Side-chain recognition between a nanobody and an antibiotic biosynthesis monooxygenase

The starting design is a nanobody that sits against loops and strands of an antibiotic biosynthesis monooxygenase from Actinomycetes. All structures and binding effects described here are computed, and none has been tested experimentally.

Target sequence: MVLEVALIDVVPGSEDAMAAAYGEARTVITAAEGCRSARMTRGVETPDRFVLLVEWDSVEAHEAFRASEAFGRWRALIGPHFAGPPRVEHFTDV

Starting nanobody sequence: QVQLVESGGGLVQAGGSLRLSCAASGFTGPILFVAWYRQAPGKEREWVAAIVSRNGALRYADSVKGRFTISRDNAKNTVYLQMNSLKPEDTAVYYCNVRAWTSPLESGSYWGQGTQVTVSA

Residues are numbered sequentially along each chain, with no antibody numbering scheme. The nanobody's Phe33, Trp47, Ala50, Val52 and Arg59 gather around the target loop formed by Val11, Pro12 and Gly13, and Leu32 rests on target Asp9. Arg54, in CDR2, hydrogen-bonds to the backbone of target Phe82. From CDR3, Arg99 and Ser107 engage a charged patch made of Asp9, Asp48 and Arg49, while Trp101 and Leu105 lie against target Arg87. Replacements are all in the nanobody, and each variant is compared with the template, the best design up to that point.

Arg59Trp, in CDR2, is predicted to weaken binding. Arginine lies against target Val11 and donates a hydrogen bond to the backbone of Pro12, whereas the variant has no dependable pose. A rigid indole probably cannot reproduce the reach of arginine's flexible chain and polar tip.

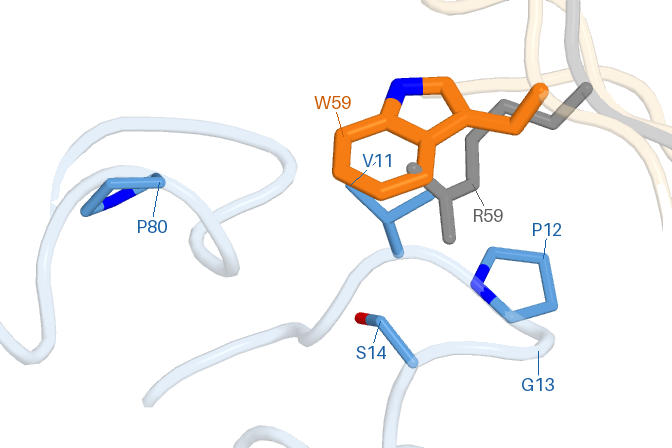
Arg59Trp near target Val11, Pro12 and Gly13, with the old side chain in gray, the new one in orange and target residues in blue. These views use one predicted model apiece and draw its polar contacts as dashes; a bond that most other predictions lack is treated as absent in the text.

The predicted effect of Phe33Asp/Arg54Gly is negative. Phe33, in CDR1, covers target Pro12 and Ala83, and the pair puts a charge at this nonpolar spot while removing the side chain that bonds to Phe82. The variant's placement is uncertain, and either change could be responsible.

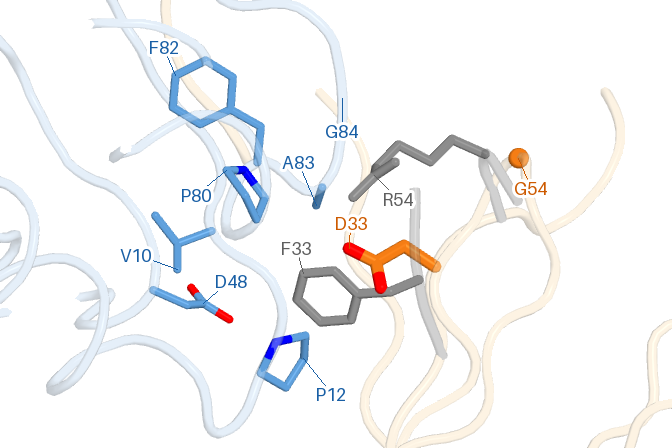
Phe33Asp/Arg54Gly overlaid on the template's pose, near target Pro12, Phe82 and Ala83.

Arg54Ala on its own is predicted to be deleterious. A methyl group cannot hydrogen-bond to the backbone of target Phe82, and the model no longer settles on a binding mode. This suggests that the arginine helps anchor CDR2.

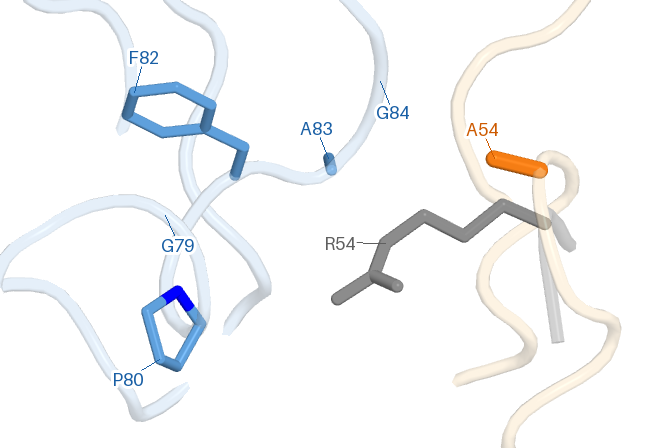
Arg54Ala near target Pro80, Phe82 and Ala83.

Ala50Val/Arg99Asp is predicted to diminish binding. Ala50, in CDR2, touches target Pro12, and Arg99 forms salt bridges with target Asp9 and Asp48. No reliable pose emerges. Aspartate could be repelled by those carboxylates and valine could crowd the proline, but the two effects cannot be separated.

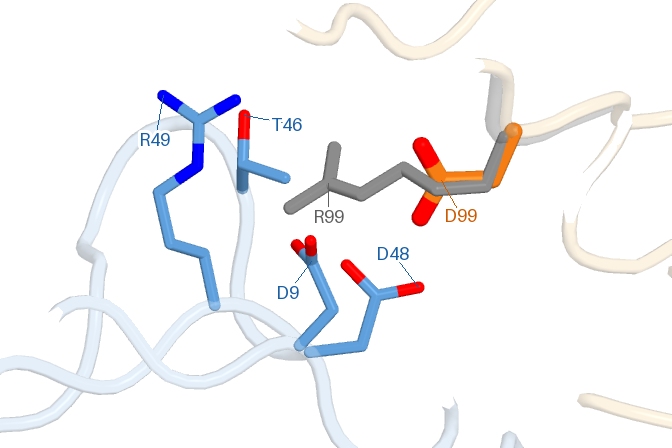
Arg99Asp overlaid on the template's pose, near target Asp9, Asp48 and Arg49.

For Glu106Gln/Ser109Arg, in CDR3, the predicted effect is negative. Both original residues are peripheral, with Glu106 grazing target Arg87 and Ser109 grazing Thr46. The pair makes the loop more positive and leaves the pose in doubt, which such faint contacts do not explain.

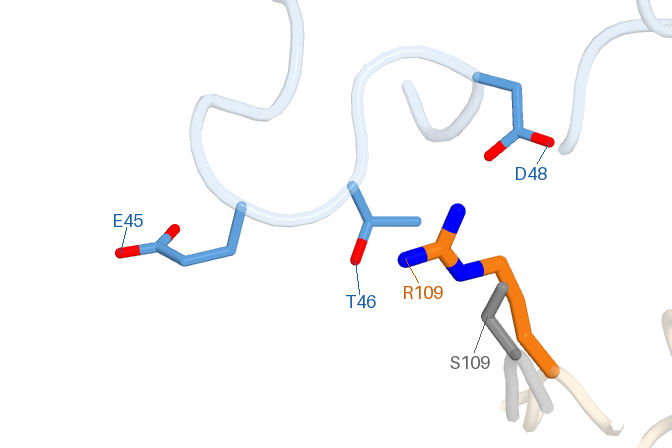
Ser109Arg near target Glu45, Thr46 and Asp48.

Arg99Asn is predicted to weaken binding. Short, neutral asparagine cannot supply the salt bridges to target Asp9 and Asp48, and the variant cannot be placed with confidence. Pairing with these acids appears to be worth more than relief from the like charge of nearby target Arg49.

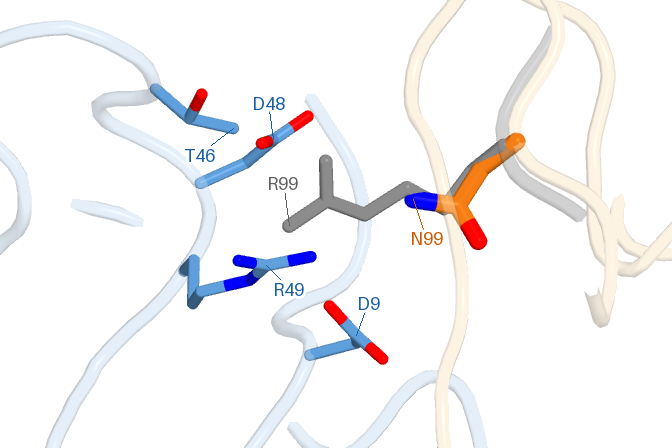
Arg99Asn overlaid on the template's pose, near target Asp9, Asp48 and Arg49.

Ser109Lys is predicted to be deleterious. Serine only brushes target Thr46, and with lysine the binding mode is unresolved. Both variants with a long cation here fare poorly despite acidic target residues nearby, for reasons the contacts do not reveal.

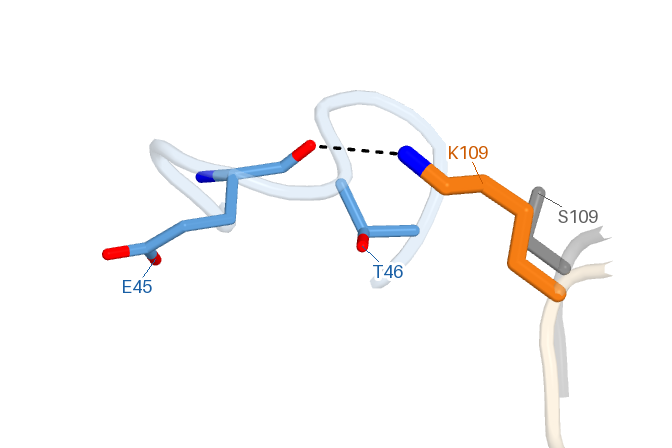
Ser109Lys near target Glu45 and Thr46.

Leu105Arg, in CDR3, is predicted to strengthen binding. Leucine simply leans on target Arg87. Arginine extends along Glu89, forms a salt bridge with it and hydrogen-bonds to the backbone of Val88, while its own backbone bonds to Arg87. The gain plausibly comes from matching both the charge and the exposed backbone of this target strand. This variant becomes the template.

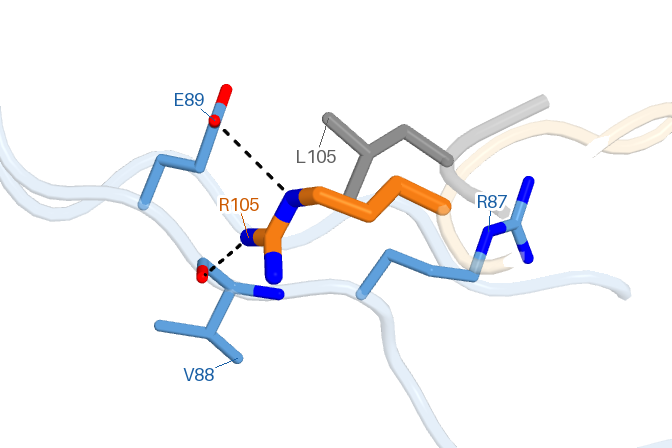
Leu105Arg beside target Arg87, Val88 and Glu89.

Val52Ile, in CDR2, is predicted to be neutral. Both β-branched side chains rest against target Val11, and the extra carbon finds no new partner. The template keeps valine.

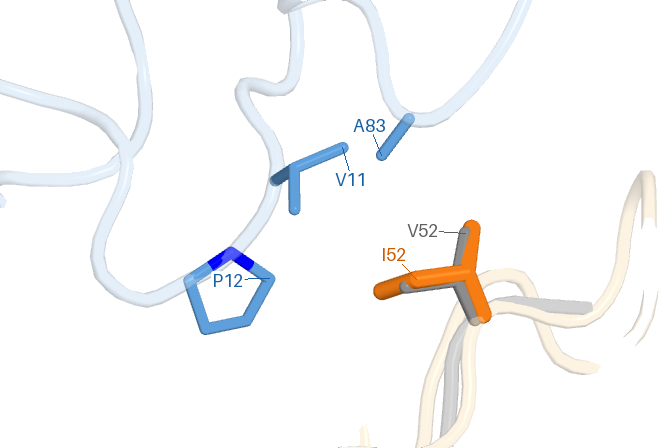
Val52Ile near target Val11, Pro12 and Ala83.

The predicted effect of Gly108Val, in CDR3, is positive. Valine, like glycine, makes only glancing contact with target Arg49. Elsewhere Arg99 loses its packing against Asp9, though not the salt bridge, and Trp101 loses a contact with target Pro85. The contacts do not account for the gain, although restricting a flexible loop is one possibility. Val108 is carried forward.

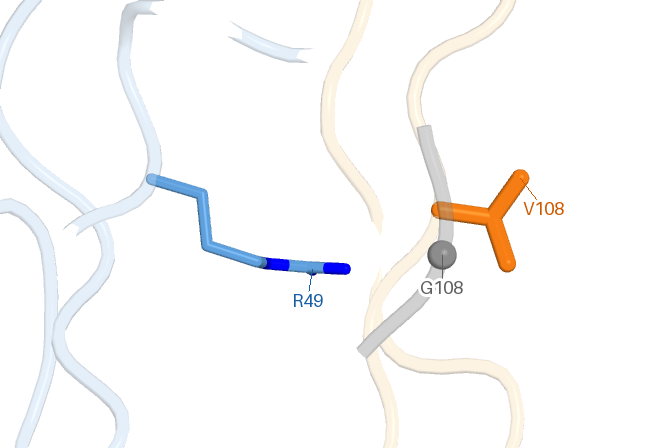
Gly108Val beside target Arg49.

Arg54Met/Arg99Phe is predicted to diminish binding sharply. In this template Arg54 bonds to the backbone of both target Pro80 and Phe82, and Arg99 pairs with Asp9 and Asp48. The new side chains keep the bulk but offer neither charge nor hydrogen-bond donors, and no credible pose is found. How the loss divides between them is unknown.

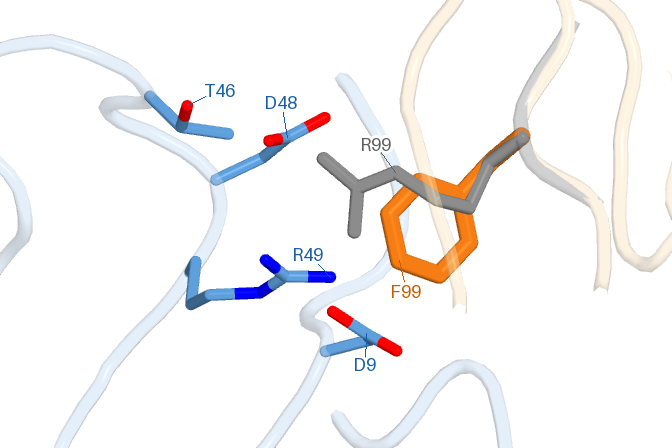
Arg99Phe overlaid on the template's pose, near target Asp9, Asp48 and Arg49.

Phe33Met is predicted to be strongly deleterious. The phenyl ring lies against target Pro12 and Ala83, while the methionine variant has no well-defined placement. Hydrophobicity alone seems insufficient, perhaps because proline packs especially well on a flat aromatic face.

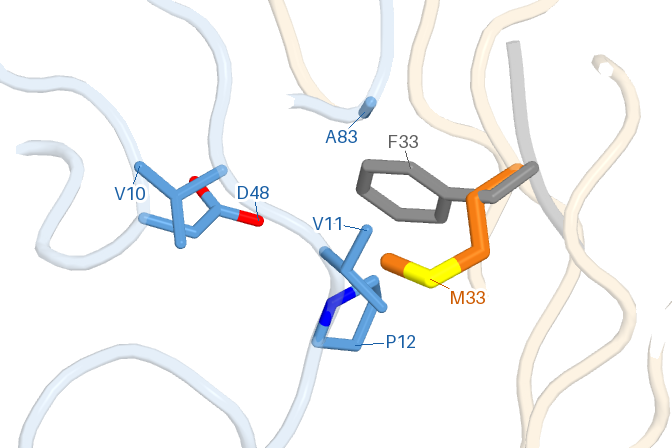
Phe33Met overlaid on the template's pose, near target Pro12, Asp48 and Ala83.

Phe33Trp/Thr102Val is predicted to boost binding. Tryptophan retains the contacts with target Pro12 and Ala83 and also reaches Asp48. Position 102, in CDR3, has no lasting contact with the target as either residue. The larger ring is the likelier source of the gain, although this pair alone cannot establish that. Both replacements enter the template.

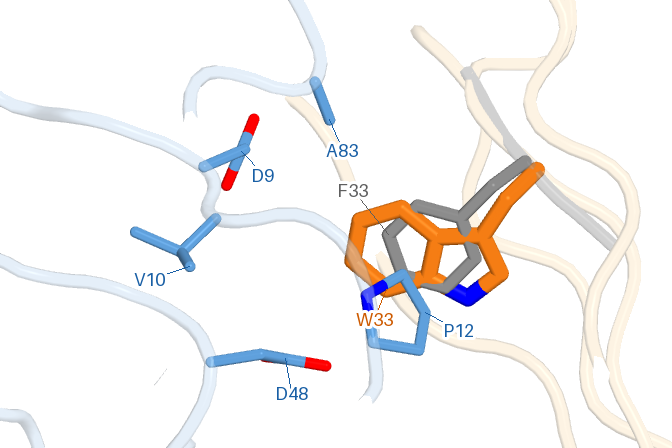
Phe33Trp near target Pro12, Asp48 and Ala83.

For Val52Leu, the predicted effect is strongly negative. Valine sits against target Val11, and with leucine the pose becomes unreliable. Since isoleucine is tolerated in an earlier template, shape probably matters more than size: leucine branches one carbon farther out and may fit poorly.

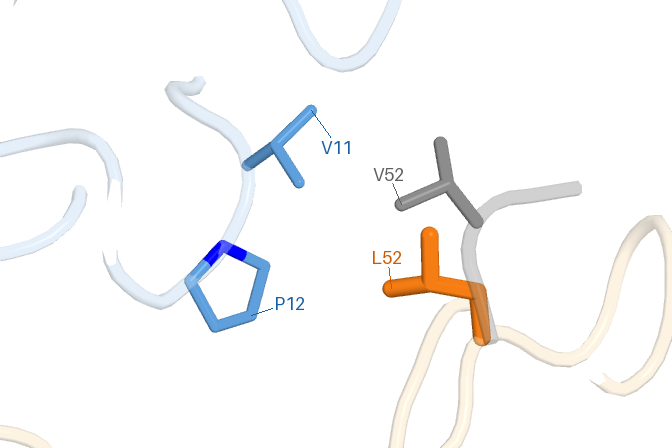
Val52Leu beside target Val11 and Pro12.

Trp33Phe, a reversion that leaves Val102 in place, is predicted to weaken binding. Phenylalanine still covers target Pro12 and Ala83 but falls short of Asp48. This isolates a contribution from tryptophan, most likely through its broader surface.

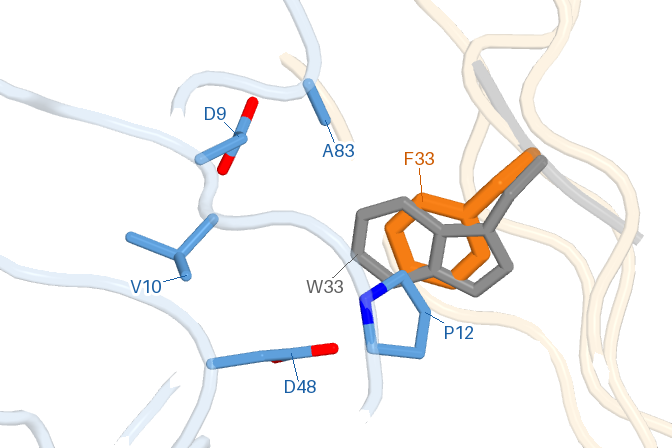
Trp33Phe near target Pro12, Asp48 and Ala83.

Arg54Asn is predicted to weaken binding greatly. The hydrogen bonds to the backbone of target Pro80 and Phe82 give way to a marginal contact with Ala83, and the nanobody's Leu32 loses its own contact with Ala83. Asparagine can donate hydrogen bonds but is apparently too short to do so here.

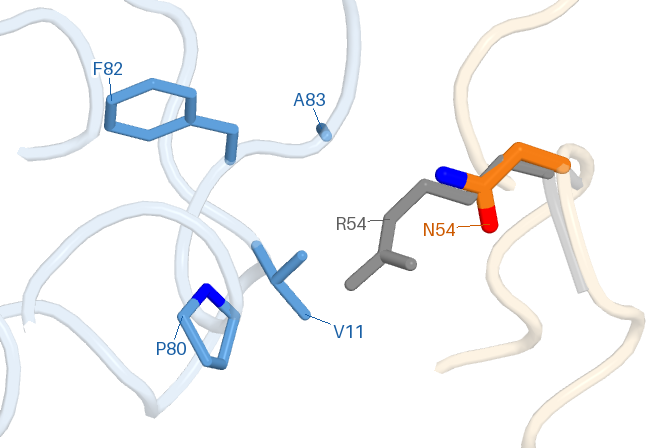
Arg54Asn near target Pro80, Phe82 and Ala83.

Trp33Asn/Arg99His is predicted to be highly deleterious. The ring spanning target Pro12, Asp48 and Ala83 becomes a small amide, and the arginine bridging Asp9 and Asp48 becomes a shorter, mostly uncharged residue. The model yields no trustworthy pose, and both changes may contribute.

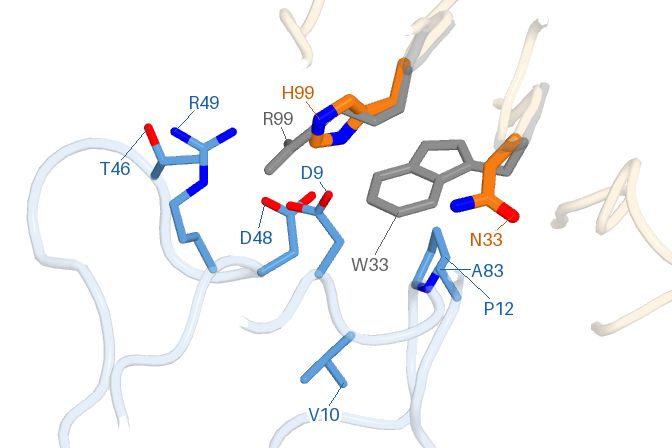
Trp33Asn/Arg99His overlaid on the template's pose, near target Asp9, Pro12, Asp48 and Ala83.

Arg59Tyr/Arg105Leu is predicted to diminish binding substantially. Tyrosine stays against target Val11 but lacks the hydrogen bond to Pro12. Leucine only skims target Arg87, giving up the strand hydrogen bonds and the salt bridge to Glu89. Arg54 also loses its bonds to Pro80 and Phe82, so the disturbance extends beyond the replaced residues, and neither replacement can be assigned the whole effect.

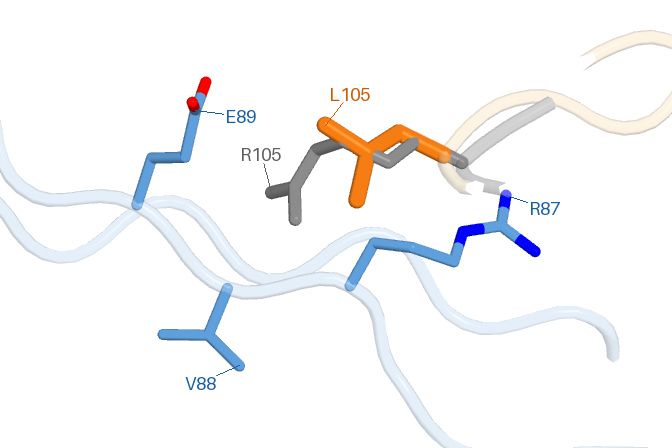
Arg105Leu beside target Arg87, Val88 and Glu89.

The best design overall is Phe33Trp/Thr102Val/Leu105Arg/Gly108Val. It is predicted to bind far better than the starting design, although confidence in its modeled interface is only moderate.

Final nanobody sequence: QVQLVESGGGLVQAGGSLRLSCAASGFTGPILWVAWYRQAPGKEREWVAAIVSRNGALRYADSVKGRFTISRDNAKNTVYLQMNSLKPEDTAVYYCNVRAWVSPRESVSYWGQGTQVTVSA

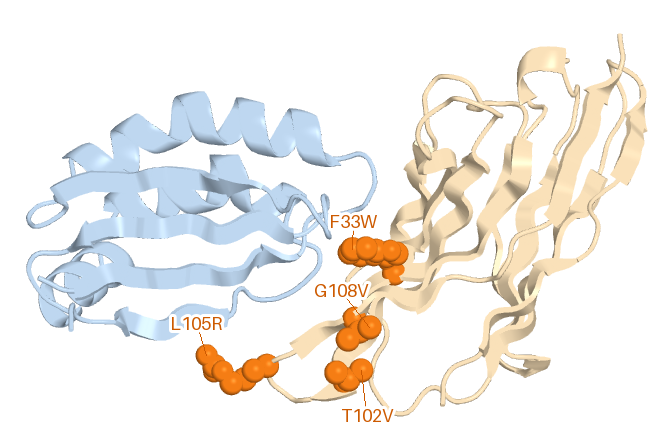
The final complex, with the target in pale blue, the nanobody in pale orange and side chains that differ from the start as orange spheres.

Around target Val11 and Pro12, the predictions favor close nonpolar packing. Position 33 needs an aromatic ring, preferably tryptophan, which spans Pro12, Ala83 and Asp48. Position 52 suits β-branched valine or isoleucine. Trp47 and Ala50 complete this patch, though neither is varied alone.

Around that patch, the predictions favor arginines with specific target partners: Arg54 for the backbone of Pro80 and Phe82, Arg59 for the backbone of Pro12, Arg99 for Asp9 and Asp48, and Arg105 for the Val88 backbone and Glu89. Val108 is also favored, without a clear structural reason, while any contribution from Val102 is unresolved. The predictions argue against shortening or neutralizing these arginines, against methionine at 33 or leucine at 52, and against a long positive side chain at the peripheral position 109.